The target is large ribosomal subunit protein uL13 from Picrophilus torridus.

Target sequence: MIYIDASNHIYGRLSSYVAKKLLNGESITIVNASKVVITGRKEFIIDKFNNLRNTGSIRKGPYYPKTADRILKRSIGDMLPKKKTHGMEALKRCMVYANVPKSLENKNFERIESAMNKKVTGFITLGEISKILGETYE

Starting nanobody, numbered sequentially rather than by an antibody scheme: QVQLVESGGGLVRTGGSLRLSCAASGSSYSIYTVKWYRQAPGLQREWIATIDFMGTTAYASSVEGRFTGSRENEETVYLYLNNLEPEDTAVYYCEVTDQRTRETYWGQGTQVTVSS

The two are predicted to dock like this:
Amino acid sequence: MIYIDASNHIYGRLSSYVAKKLLNGESITIVNASKVVITGRKEFIIDKFNNLRNTGSIRKGPYYPKTADRILKRSIGDMLPKKKTHGMEALKRCMVYANVPKSLENKNFERIESAMNKKVTGFITLGEISKILGETYE
Amino acid sequence: QVQLVESGGGLVRTGGSLRLSCAASGSSYSIYTVKWYRQAPGLQREWIATIDFMGTTAYASSVEGRFTGSRENEETVYLYLNNLEPEDTAVYYCEVTDQRTRETYWGQGTQVTVSS
């Protein structure tokens, strides 16, 4: 079991790293998914996620997830091969939490150096995105 | 309705490069995830790369470092194939997943042939 504190990790790099480890048979628990960052222009990123919310409002398909933990877990799942059984089994070995649950407060969490954000500006957290997705003006 | 056009395949020498494209169009262009697969004669289809709707990439170990995926725009994803070897000879397919409906669509495939 690998325990990761996802704070200040770049969304895409972390998702790709975790997916690769899951395909290799590892089990992973991720905390602080709300503090994962997406780098880039905030307006562009927000617009992309708003489009998912708006297009998912009809009876034809599932709504896009609105919480940081589910957003990150879906990103990880999207990196995995289509092969249904293999991908589903790998994703089941991944647990994602938005914050740190009480049961895990004393665990030693790793940080993935290659996925760490080095920027001081030009990013938005999954927590901020989750808040935006939860605000509906329709 | 999602319409897919794959292109960019061809014949190249060992060490050569190609750029494959997967163009998807429909009512919600910006929310597609693209996965690349390849199938050599007599083998099962092999996943090689994913480019999600945000441009995040993942690669199979067999192609990592040599193949690079990128999202050009809302409709088009490229897969750059570098340092090609004869073992990369296959039909390359894109699979497009609509993130709203979770429905998937396949392209017709584009042949890549790498000569010695």

All structures here are generated by a model, and their effects on binding are predicted, not measured.

## Step 1: position 50

The binder's T50, in CDR2, rests against target M79 and hydrogen-bonds to its backbone. Would you expect T50H to be a gain or a loss for binding? Seemingly a large loss: the model cannot place the variant with confidence. A histidine ring is probably too bulky to stand in for threonine here. The starting design remains the incumbent, the best so far.

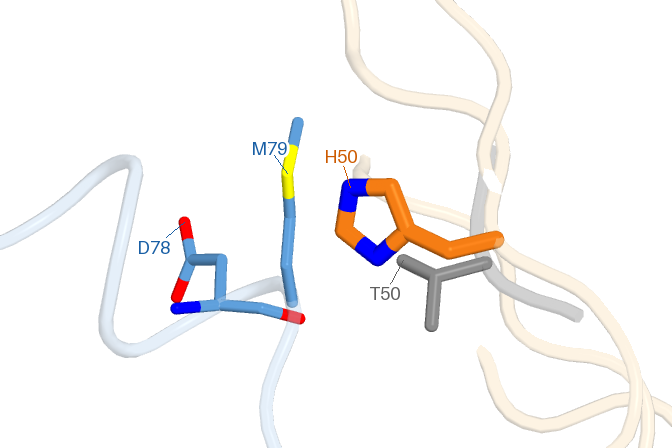
T50H beside target D78 and M79, with the old side chain gray, the new one orange and target residues blue. Dashes in these pictures mark polar contacts in a single prediction; a bond that most other predictions lack is treated as absent in the text.

## Step 2: positions 56 and 57

Further along CDR2, T56 touches target G12 and M79, while the backbone of T57 hydrogen-bonds to target S16. Do T56L and T57S together improve binding? No, it is predicted to weaken. L56 meets target Y11 and G12, S57 only grazes the target, and both T57 and T50 lose their hydrogen bonds. Those losses may explain the drop, though neither substitution can be singled out.

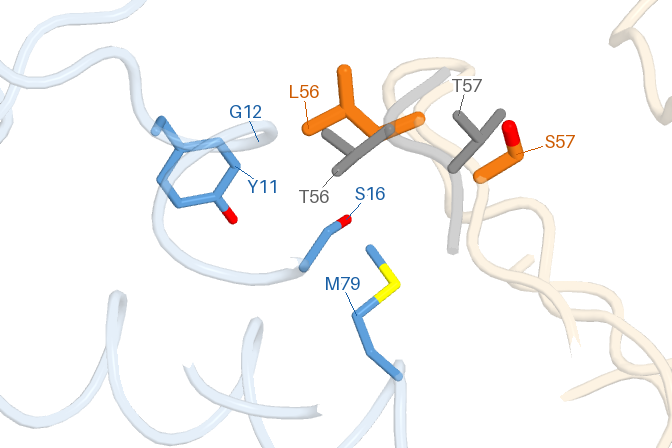
T56L and T57S near target Y11, G12, S16 and M79.

## Step 3: position 52

D52, also in CDR2, lies against target M79. Can the D52T variant out-bind the incumbent? No, it falls far short in the prediction, with no trustworthy pose. The lone contact does not explain so large an effect; perhaps aspartate also helps shape the loop.

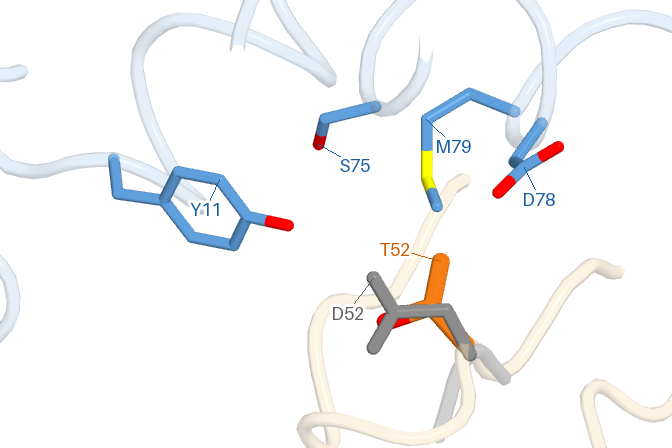
D52T, laid onto the earlier design's pose, with target Y11, S75, D78 and M79.

## Step 4: positions 30 and 53

S30 in CDR1 has no lasting contact. F53 in CDR2 touches target F49, L52 and Y64, and its backbone hydrogen-bonds to target K48. After S30G and F53W, does the binder attach better? Yes, the model says it does, and this becomes the incumbent.

G30 stays off the target. W53 lies against target K48, F49 and L52, without the hydrogen bond, and the binder's M54 reaches target I38. The broader ring plausibly suits this largely nonpolar patch, but the credit belongs to the pair.

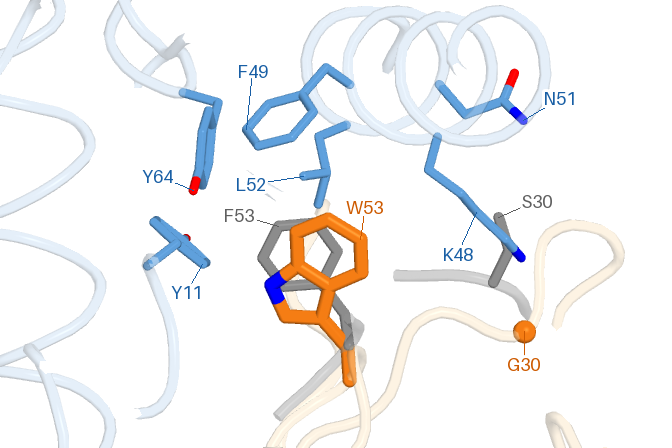
F53W and S30G, with target K48, F49, L52 and Y64 among the residues drawn.

## Step 5: position 57

T57 still has its backbone hydrogen bond to target S16. Is T57P a gain or a loss, in your view? Apparently a heavy loss, as no reliable complex is predicted. Proline lacks an amide hydrogen and restricts the backbone, either of which could spoil that bond.

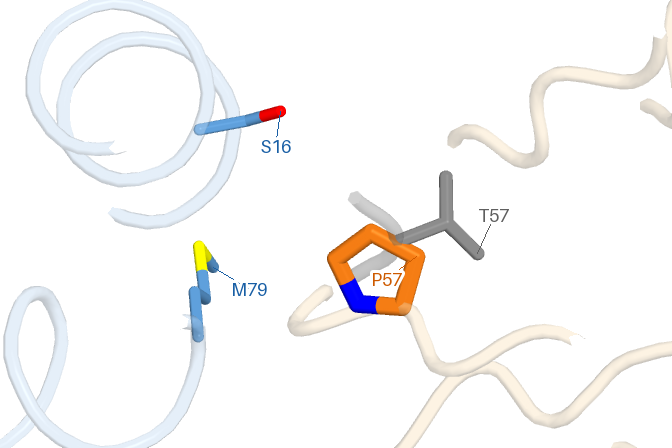
T57P beside target S16 and M79.

## Step 6: position 31

I31 in CDR1 sits against target N51 and L52. Does I31K make for better binding? No, it is expected to be worse. K31 keeps only target L52, and despite new contacts elsewhere, the salt bridge from the binder's E74 to target K48 disappears. Isoleucine's branched, nonpolar shape probably fits here better than a flexible, charged chain.

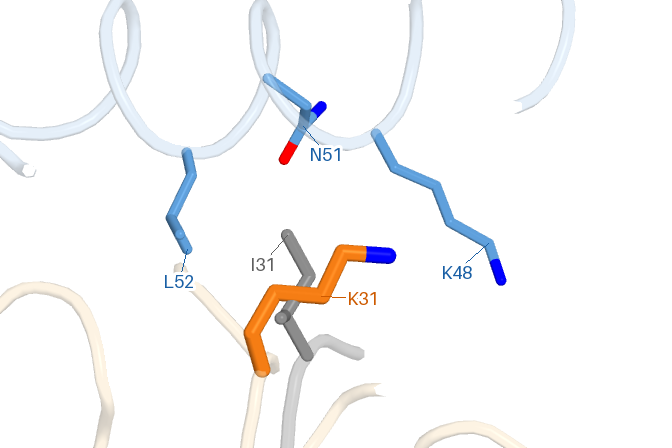
I31K near target K48, N51 and L52.

## Step 7: positions 31 and 100

Both I31 and CDR3's R100 touch target N51 and L52 in the incumbent. Can a variant with I31V and R100L beat it? No, its predicted binding falls far short. V31 retains only target L52, L100 meets target T55, and the pose shifts, costing the binder's W47, D52 and M54 a contact each. Shortening both side chains may loosen the whole fit.

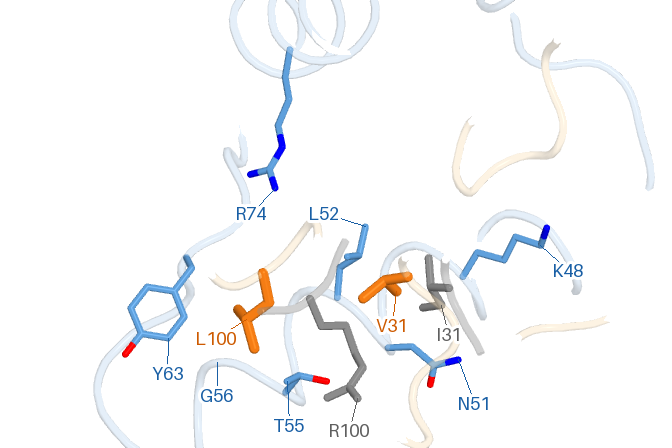
R100L and I31V, with target N51, L52 and T55 among the residues drawn.

## Step 8: positions 29 and 102

Y29 in CDR1 touches target N51, and R102 in CDR3 lies against target R74 despite their like charges. With Y29F and R102G, does the binder hold on better? No, the model has it attaching less well. F29 merely brushes target N51 and T55, and G102 makes no stable contact. Any relief from repulsion seems outweighed by lost packing or glycine's added flexibility.

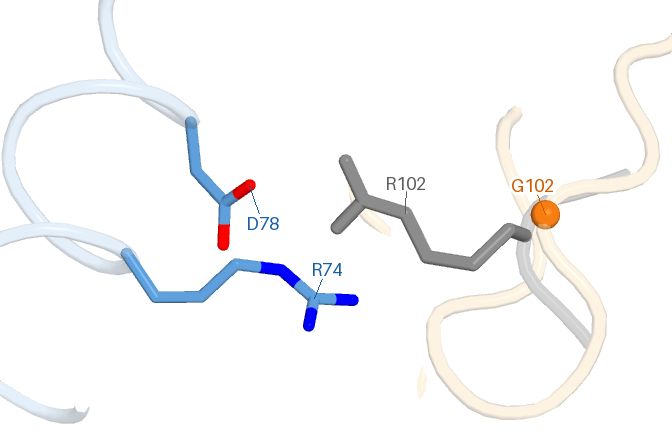
R102G near target R74 and D78.

## Step 9: position 35

K35 in CDR1 hydrogen-bonds to the backbone of target D78 and L80. Would you call K35D a gain or a loss? By the prediction, a large loss. D35 scarcely reaches target K82, and T50's hydrogen bond goes too, although the binder's E95 gains a salt bridge to target K83. Lysine likely donates to backbone carbonyls where a target helix ends, which a short, negative aspartate cannot do.

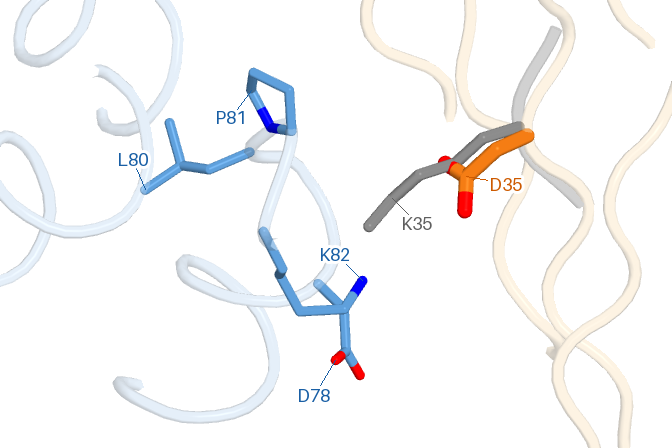
K35D with target D78, L80, P81 and K82.

## Step 10: positions 29 and 95

Y29 rests on target N51, while E95 in CDR3 just skims target K82. Do Y29L and E95S strengthen binding? No, it is computed to be much worse. Neither new residue holds a contact, and R100 trades target N51 and L52 for a hydrogen bond to target T55. Losing the ring, or an acid near target lysines, could be responsible; the pair leaves this open.

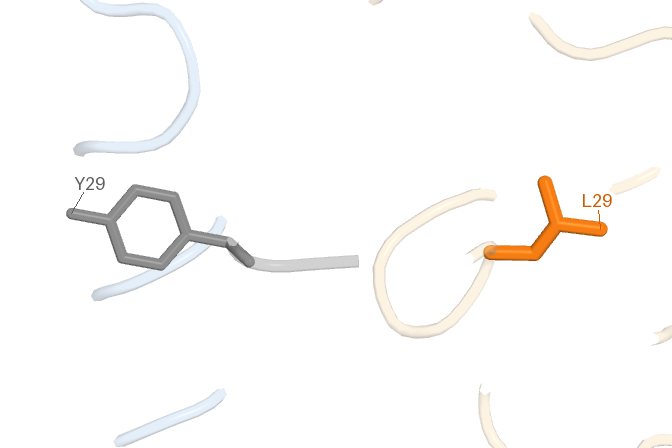
Y29L, with the old binder laid onto the new pose and no target residue close enough to draw.

## Step 11: position 31

I31 still lies against target N51 and L52. Can I31G outdo the incumbent? No, it is predicted to fall short. Glycine makes no lasting contact, and M54 exchanges target I38 for K48. Like the lysine variant, this suggests that isoleucine supplies useful packing.

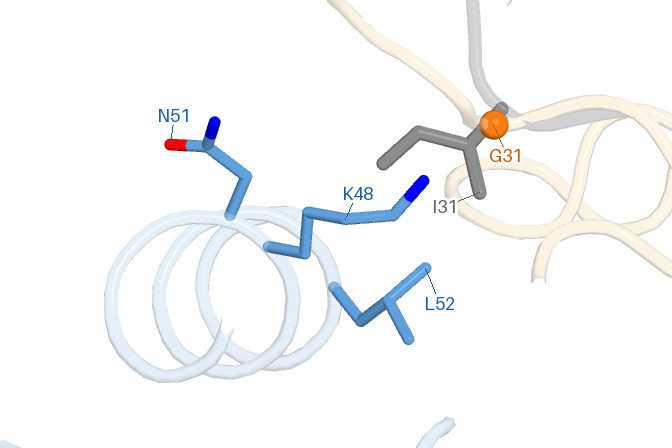
I31G near target K48, N51 and L52.

## Step 12: positions 30 and 34

Neither G30 nor V34, both in CDR1, has a persistent target contact. After G30S, which restores the original serine, and V34T, does the binder attach better? Yes, it is modelled to, and this is the new incumbent.

Both residues remain off the target, T56 loses target M79, and K35 comes near the like charge of target K82. These contacts do not explain the gain, which may arise within the binder.

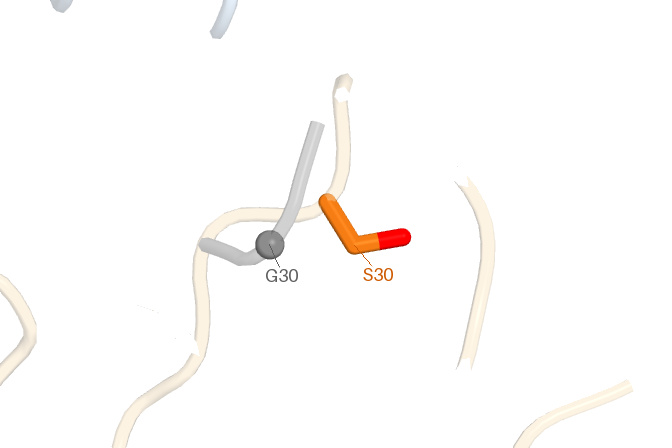
G30S, with no target residue near enough to draw.

## Step 13: positions 56 and 97

T56 now touches target G12, and T97 in CDR3 grazes target K82. Are T56S and T97H a gain or a loss? Seemingly neither; the prediction is a wash, so the incumbent stays. Both new residues keep the old contacts, though R102 loses its packing against target R74. These positions appear to tolerate some change.

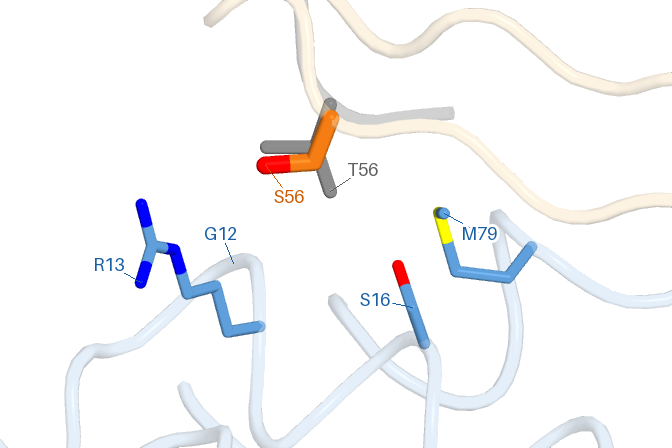
T56S near target G12, R13, S16 and M79.

## Step 14: position 58

A58 in CDR2 touches target M79. Does A58L make the binder bind better? Yes, predicted binding goes up, and the variant becomes the incumbent.

L58 spans target M79 and K20. The binder's Y59 backbone and S61 gain hydrogen bonds to target K20, and R100 gains one to target T55, while Q99 loses its bond to target D78. Leucine probably fills room that alanine left between methionine and the nonpolar stem of lysine.

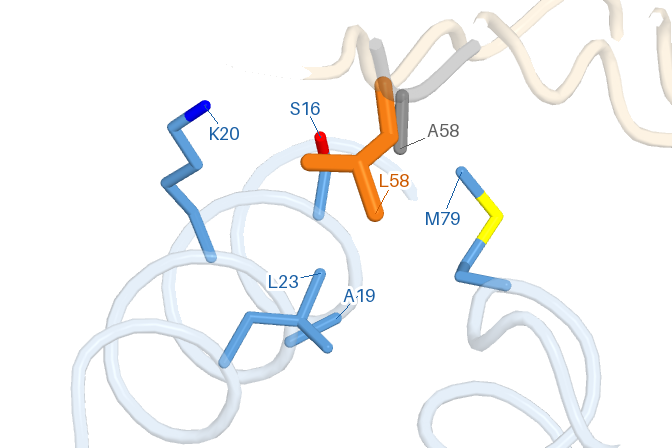
A58L with target S16, A19, K20, L23 and M79.

## Step 15: positions 54 and 99

M54 in CDR2 lies against target Y11, and Q99 in CDR3 hydrogen-bonds to target R74. Can M54L with Q99E out-bind the incumbent? No, the model calls it a tie, and neither is kept. L54 preserves its contact. E99 forms a salt bridge with target R74 but sits near target D78, so attraction and repulsion may cancel.

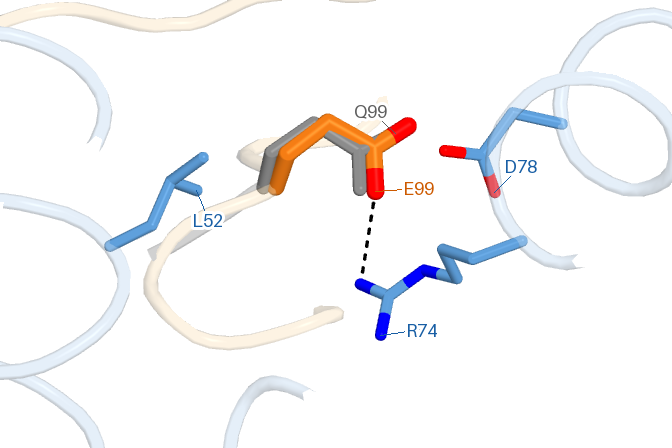
Q99E beside target L52, R74 and D78.

## Step 16: position 100

R100 leans on target T55 and hydrogen-bonds to it. After R100E, does the binder attach better than before? No, it is expected to attach less well. E100 still touches target T55 but loses the hydrogen bond, perhaps because glutamate is shorter and cannot donate one. The incumbent stands.

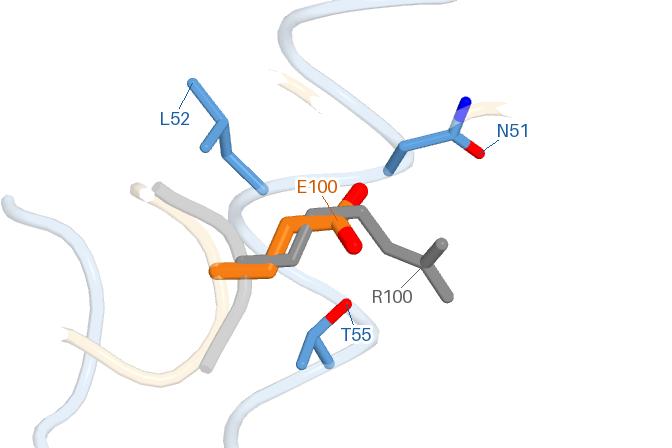
R100E near target N51, L52 and T55.

## What the predictions favor

The best design is that of step 14, which differs from the start by V34T, F53W and A58L. It is predicted to bind far better than the start, with a confidently modelled interface.

Final sequence: QVQLVESGGGLVRTGGSLRLSCAASGSSYSIYTTKWYRQAPGLQREWIATIDWMGTTLYASSVEGRFTGSRENEETVYLYLNNLEPEDTAVYYCEVTDQRTRETYWGQGTQVTVSS

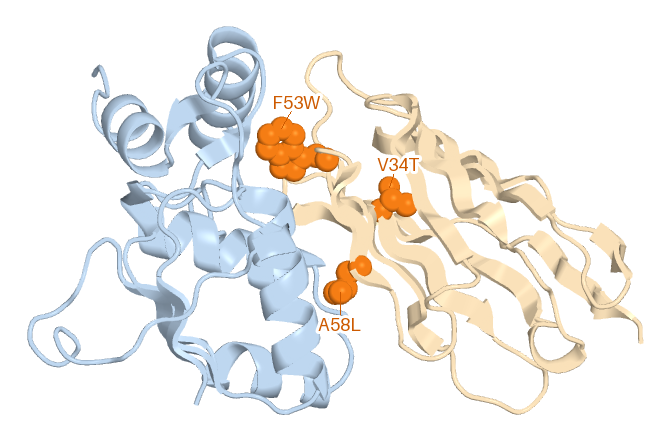
The final complex, with the target pale blue, the binder pale orange and side chains that differ from the start as orange spheres.

The predictions favor a close fit around target D78, M79 and L80. That means threonine at binder position 50, aspartate at 52 and lysine at 35, with T50 and K35 bonding to the target's backbone. Leucine at 58 extends the packing to target K20, which also engages the binder's Y59, S61 and E64. Nearby, binder T57 keeps its backbone bond to target S16, and W47 covers target L23 and P81.

Around target K48, F49 and L52, the model favors nonpolar bulk: isoleucine at binder position 31 and an aromatic at 53, tryptophan in the best design. In CDR3, it prefers arginine to glutamate at 100, facing target T55, while an acid at 99 shows no clear benefit. Y29 and R102 seem worth keeping, though they were changed only in pairs.

The substitutions to avoid most, on these predictions, are histidine at binder position 50, threonine at 52, proline at 57 and aspartate at 35, followed by lysine or glycine at 31.